Researcher: The target is the NADH:ubiquinone oxidoreductase intermediate-associated protein 30 domain-containing protein from Maricaulis sp., possibly one domain of it.

Target sequence: MKLPSLPDWAFFPLSALVIATMVYSALQFGSDTQRSPEEIQAEGILIEGDLLQGLVTGPGLAASFLDDGGTTIARITAARGPLDGQQSAGAFFVLAPHELEALQGYNLTVRYYVRRPPADAANGLRTAFFVPGMSQGDWRHSEVTSDRATVDFELSPPGCAWDFGWAALWPDWDNGANTIDLERIEIIVGAPADCG

Starting binder, a nanobody: QVQLAESGGGLVQAGGSLRLSCAASGRTSEILDMGWFRQAPGKERDFVAGIFVRISSTYYADSVKGRFTITRDNYKNTLYLQMDSLKPEDTAVYYCKGIAFNAELDIVSAVWGQGTLVTVSS

Every structure and every effect discussed here is computed, and no laboratory binding measurement stands behind any of it. Numbering simply counts along each chain. The starting design is the first incumbent. Trial 1 is I31A, in the binder's CDR1. Is it predicted to improve binding to the target?

Modeller: No, it is predicted to make binding much worse, so the incumbent stays. I31 has no steady contact with the target in the starting design, so there is no lost contact to blame. With A31, the model doesn't settle on a pose it trusts. Alanine is a much smaller greasy side chain, and I31 may matter indirectly, by supporting the loop, but the contacts can't show that.

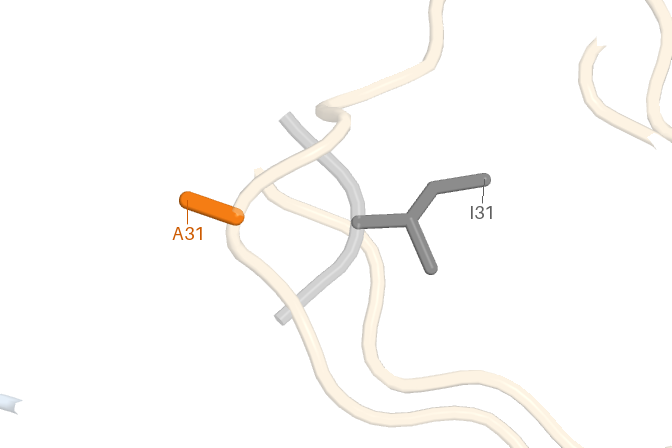
I31A in the binder, laid onto the earlier design's pose, with the old side chain in gray, the new one in orange and blue kept for target residues, none of which is close enough to be drawn. In every panel, a dashed line is a polar contact in that particular model; the description keeps to bonds found in a majority of the models.

Researcher: Trial 2 goes to CDR3 with I99F. Is this variant predicted to bind more tightly or more loosely than the incumbent?

Modeller: Much more loosely, by prediction, and the incumbent stays. I99 packs against the target's V94, one greasy side chain on another. Phenylalanine is greasy too, so polarity isn't the issue. It is bulkier, though, and the likely inference is that this spot has little room for a ring. No trustworthy pose comes back, so the clash, if there is one, can't be pointed to.

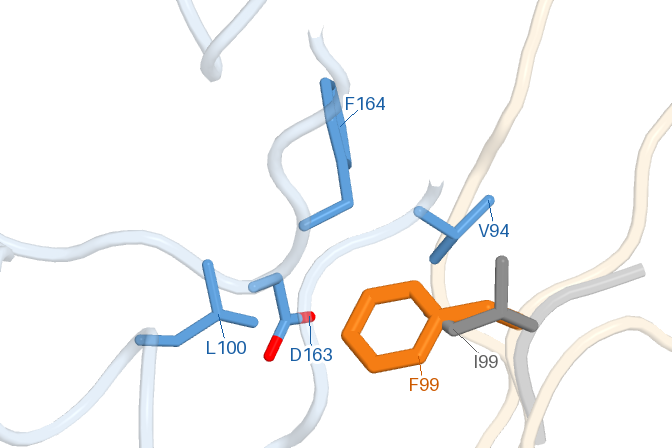
I99F in the binder, laid onto the earlier design's pose, near target residues V94, L100, D163 and F164.

Researcher: Trial 3 is E30A, back in CDR1. Compare it with the incumbent: which is predicted to bind the target more tightly?

Modeller: The incumbent, by a wide predicted margin, so it stays. E30 makes no steady contact with the target, and the A30 variant yields no reliable pose. The change removes a negative charge, but nothing in the interface shows what that charge was doing. This result has to stand unexplained.

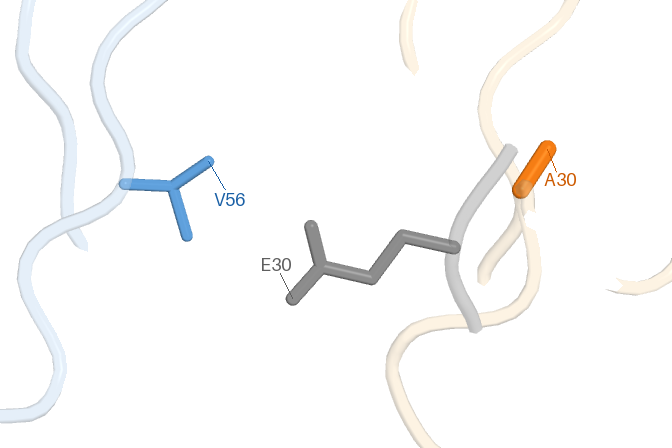
E30A in the binder, laid onto the earlier design's pose, near the target's V56.

Researcher: Trial 4 is K97Q, at the start of CDR3. Does it improve predicted binding?

Modeller: No, the prediction is much worse, and the incumbent stays. K97 packs on the target's D163, forms a salt bridge with it and hydrogen-bonds to its backbone. Glutamine is polar but uncharged, so it can't keep the salt bridge. Whether that loss alone accounts for the result is open, because the model has no dependable pose for Q97.

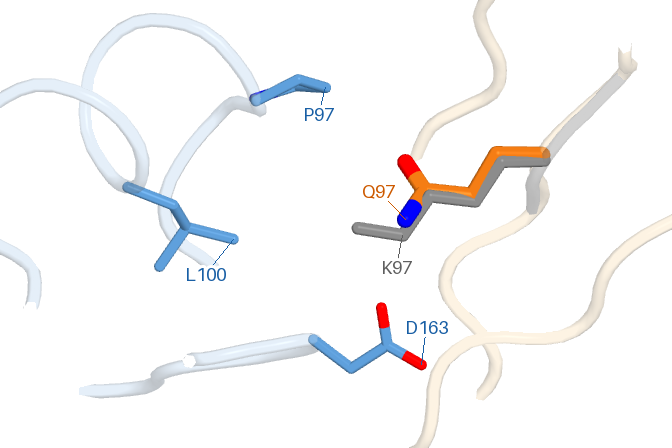
K97Q in the binder, laid onto the earlier design's pose, near target residues P97, L100 and D163.

Researcher: Trial 5 makes two changes in CDR3, I99V and D106Q. Is the pair predicted to bind more tightly or more loosely than the incumbent?

Modeller: Much more loosely, and the incumbent stays. I99 packs on V94 of the target. D106 packs on the target's P59 and S88, and hydrogen-bonds to S88 and to the backbone of A89. V99 is slightly smaller than isoleucine, while Q106 is longer than aspartate and lacks its charge. The second change looks like the bigger disturbance, but that is only an inference: the two come together, and again no pose is convincing.

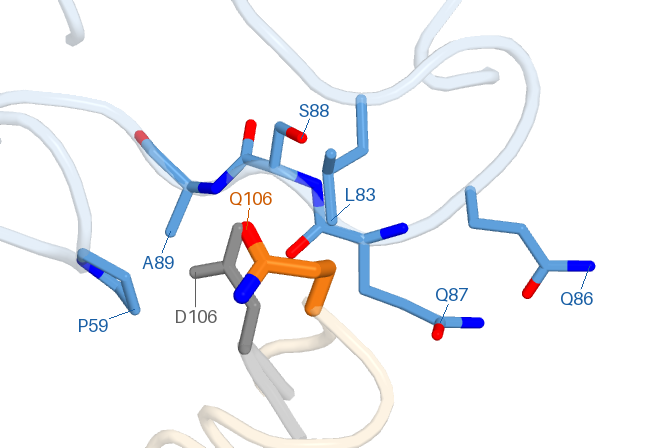
D106Q in the binder, laid onto the earlier design's pose, near target residues P59, L83, Q86, Q87, S88 and A89.

Researcher: Trial 6 is F52K, in CDR2. Compare it with the incumbent: which is predicted to bind more tightly?

Modeller: The F52K variant, so it becomes the incumbent. F52 only grazes the target's G54 and V94. K52 packs on A96 and forms a salt bridge with E99, and nearby the binder's I55 now packs on the target's Q53. The probable reason is charge: a positive side chain suits the acidic E99, which phenylalanine can't pair with.

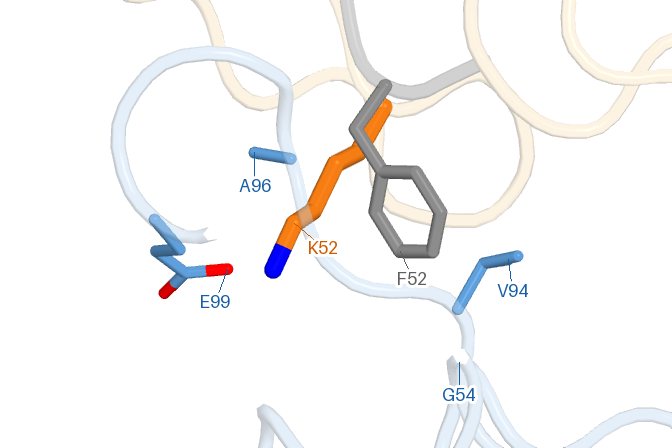
F52K in the binder, near target residues G54, V94, A96 and E99.

Researcher: With K52 carried forward, trial 7 is F101Y in CDR3. Does it improve predicted binding?

Modeller: No, it's roughly neutral, so the incumbent stays. F101 packs on a greasy patch of the target made by V56, G58, A89 and F92. Y101 still packs on V56 and F92, but not steadily on the other two, and K52 loses its packing on A96. Tyrosine keeps the aromatic ring, which may be why so little changes. Its added hydroxyl finds no hydrogen bond on the target.

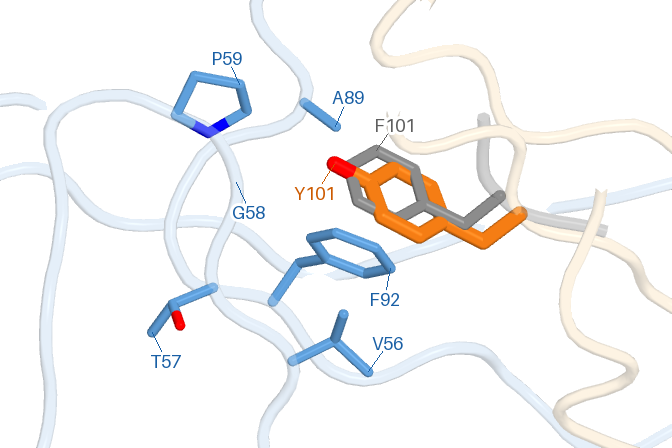
F101Y in the binder, near target residues V56, T57, G58, P59, A89 and F92.

Researcher: Trial 8 pairs M34E in CDR1 with A103Y in CDR3. Is it predicted to bind more tightly or more loosely than the incumbent?

Modeller: More tightly, so both changes are carried forward. Neither M34 nor E34 has a steady contact with the target. A103 just brushes P59, while Y103 lightly touches V56, T57 and P59. Elsewhere, K52 gives up its packing on A96 and gains a hydrogen bond to the backbone of V94. The larger Y103 offers more surface to the target, which may help, but the trial can't divide the credit between the two changes.

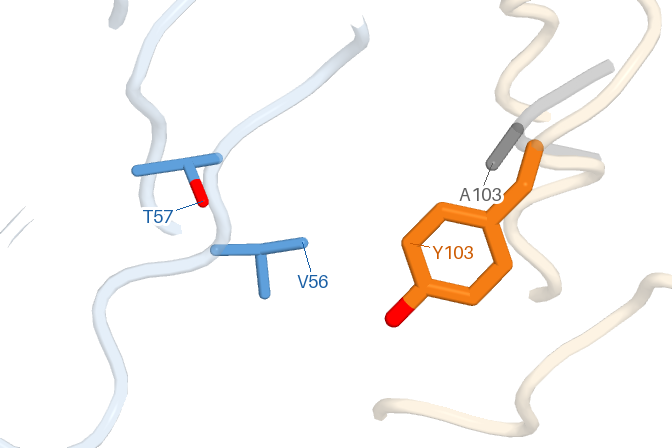
A103Y in the binder, near target residues V56 and T57.

Researcher: Trial 9 is Y103F, which takes the hydroxyl off that new tyrosine. Compare it with the incumbent: which is predicted to bind more tightly?

Modeller: Neither; they look equivalent, and the incumbent stays. Y103 has only light contacts with V56, T57 and P59, whereas F103 packs more firmly on G58 and P59. That firmer packing brings no predicted gain. The hydroxyl made no hydrogen bond to the target, which fits with its removal costing nothing.

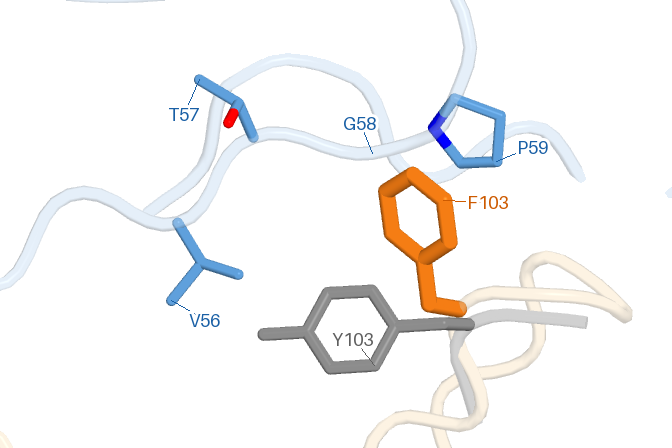
Y103F in the binder, near target residues V56, T57, G58 and P59.

Researcher: Trial 10 is V108L, further along CDR3. Does it improve predicted binding?

Modeller: No, it makes predicted binding worse, and the incumbent stays. Yet V108 and L108 both pack on the target's F92 and W166, and K52 even regains its packing on A96. The contacts don't explain the drop. Leucine is larger than valine, so a tighter squeeze is possible, but nothing here demonstrates it.

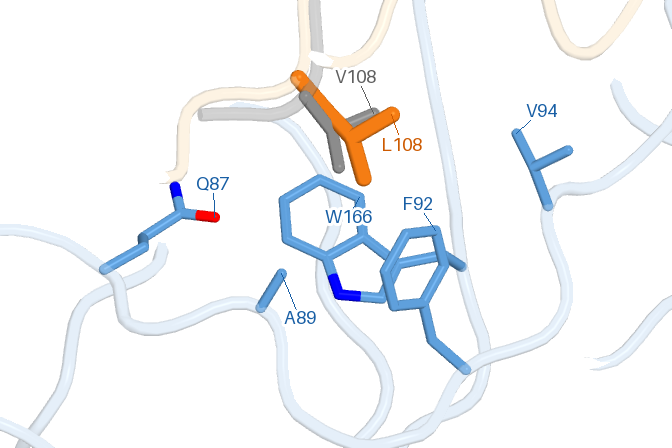
V108L in the binder, near target residues Q87, A89, F92, V94 and W166.

Researcher: Trial 11 repeats F101Y, now alongside E34 and Y103. Is it predicted to bind more tightly or more loosely than the incumbent?

Modeller: Neither; it is expected to bind about as well, so the incumbent stays. The contacts shift as they did before: F101 packs on V56, G58, A89 and F92, and Y101 keeps only V56 and F92. The same answer in two backgrounds suggests that either aromatic ring serves at this position.

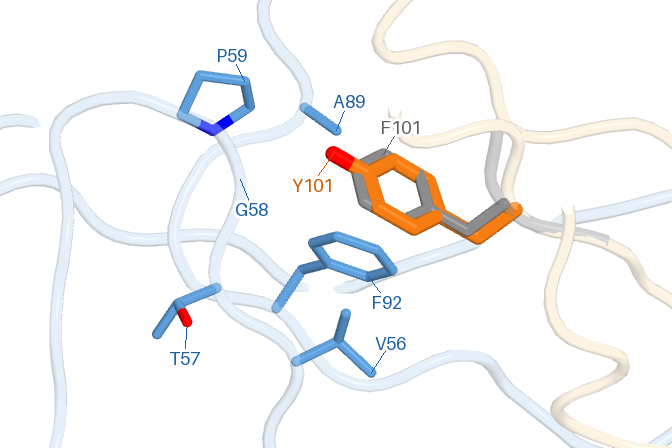
F101Y in the binder carrying E34 and Y103, near target residues V56, T57, G58, P59, A89 and F92.

Researcher: Trial 12 is S57H, in CDR2. Compare it with the incumbent: which is predicted to bind more tightly?

Modeller: Neither; the two come out level, and the incumbent stays. S57 has no steady contact in the incumbent. H57 packs on the target's D32 and hydrogen-bonds to it, a natural match between a polar ring and an acid. An extra contact is not always an extra gain, though, and the contacts don't say what offsets this one.

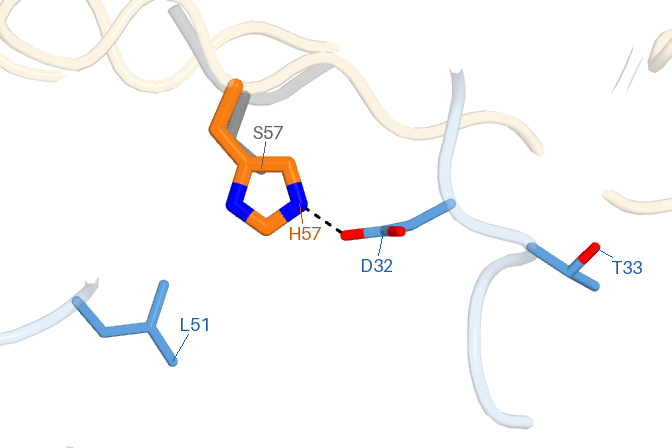
S57H in the binder, near target residues D32, T33 and L51.

Researcher: Trial 13 combines T58R in CDR2 with F101Y. Does the pair improve predicted binding?

Modeller: No, it's roughly neutral, so the incumbent stays. T58 has no steady contact, and R58 only skims D32 and T33. Arginine could in principle pair with the acidic D32, but no salt bridge forms in the model. Y101 again holds V56 and F92 while loosening from G58 and A89.

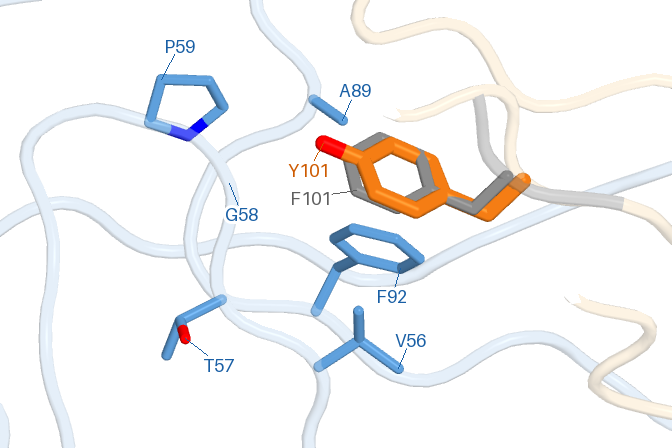
F101Y in the binder, made together with T58R, near target residues V56, T57, G58, P59, A89 and F92.

Researcher: Trial 14 is K97H, at the position tried earlier as glutamine. Is it predicted to bind more tightly or more loosely than the incumbent?

Modeller: More tightly, and H97 is carried forward. That is surprising on contacts alone. K97 has a salt bridge with D163 and a hydrogen bond to its backbone; H97 merely touches P97, and the binder's W112 loses its hydrogen bond to D163 as well. In exchange, D33 packs on A96, R54 on G54 and Y59 on Q34. Perhaps those contacts outweigh the lost ones. If so, the D163 salt bridge isn't essential, at least in this background.

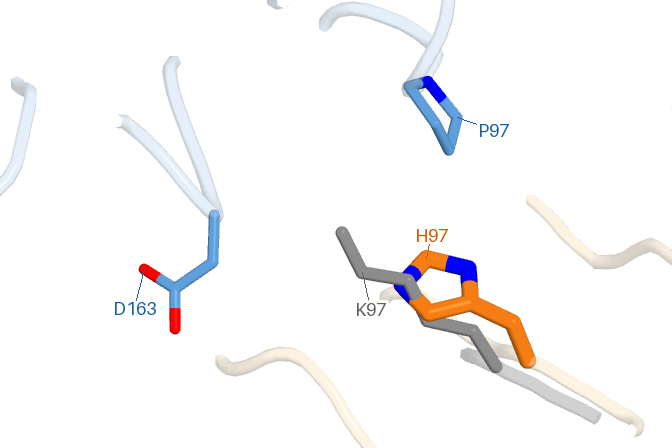
K97H in the binder, near target residues P97 and D163.

Researcher: Trial 15 makes two changes, K52N in CDR2 and F101V in CDR3. Compare it with the incumbent: which is predicted to bind more tightly?

Modeller: The incumbent, by a large predicted margin, so it stays. K52 holds its salt bridge with E99, while the uncharged N52 has no steady contact. F101 packs on V56, G58, A89 and F92, while V101 only grazes F92. The whole pose shifts too, and R54 loses its hydrogen bond to the backbone of L55. Losing a charge and an aromatic ring together plausibly hurts, but the shares can't be separated.

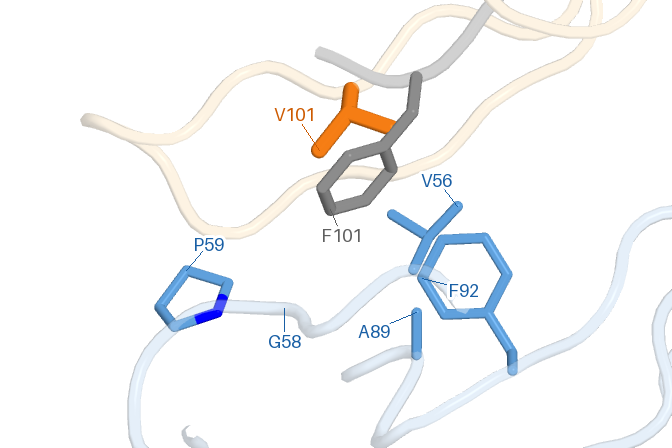
F101V in the binder, made together with K52N, near target residues V56, G58, P59, A89 and F92.

Researcher: Trial 16 pairs S57H with F101L. Does it improve predicted binding?

Modeller: No, it makes predicted binding worse, and the incumbent stays. H57 only brushes D32 this time. L101 still reaches V56, T57, G58, A89 and F92, but lightly, where F101 packs firmly. K52 also loses its salt bridge with E99. S57H alone was neutral in an earlier background, so suspicion falls on the loss of the ring at 101, though this pair doesn't prove it.

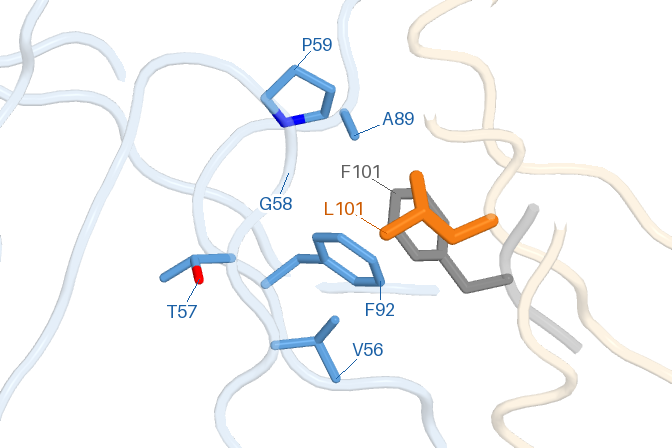
F101L in the binder, made together with S57H, near target residues V56, T57, G58, P59, A89 and F92.

Researcher: Which design ends as the overall best?

Modeller: The one from trial 14, carrying F52K, M34E, A103Y and K97H. It is predicted to bind far better than the starting design.

Final binder: QVQLAESGGGLVQAGGSLRLSCAASGRTSEILDEGWFRQAPGKERDFVAGIKVRISSTYYADSVKGRFTITRDNYKNTLYLQMDSLKPEDTAVYYCHGIAFNYELDIVSAVWGQGTLVTVSS

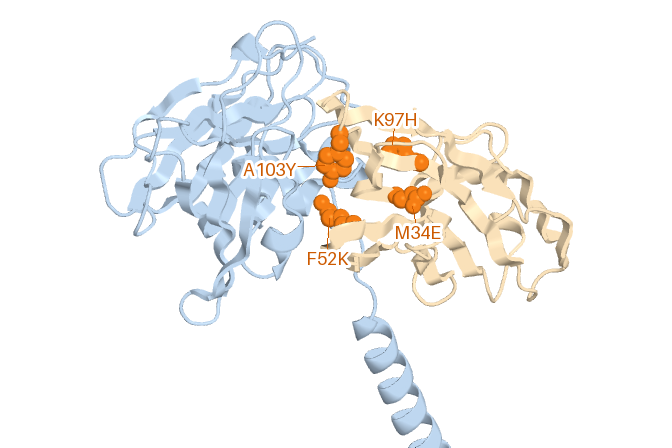
The whole final complex, with the target in pale blue, the binder in pale orange and the side chains that differ from the start shown as orange spheres.

Researcher: What does this target want from a binder, then?

Modeller: The predictions favor a greasy CDR3 core with well-placed polar contacts around it. Position 101 wants an aromatic ring against V56, G58, A89 and F92. Phenylalanine and tyrosine score alike, while valine and leucine appear only in weaker pairs. Position 99 favors isoleucine against V94; phenylalanine does badly, and valine is untested alone. Position 108 favors valine over leucine, beside F92 and W166.

Position 52 wants a positive charge facing E99. D106 is worth keeping for its hydrogen bond to the backbone of A89, although glutamine there was tried only alongside another change. At 103, tyrosine and phenylalanine look interchangeable. Position 97 favors histidine over lysine in the later background, and glutamine fares badly in the starting one, so a contact with D163 is no reliable guide.

What to avoid is trimming E30 or I31 to alanine: both are predicted to be costly, though neither touches the target steadily. Nor should new contacts be chased for their own sake, since H57 gains a hydrogen bond to D32 with no predicted benefit.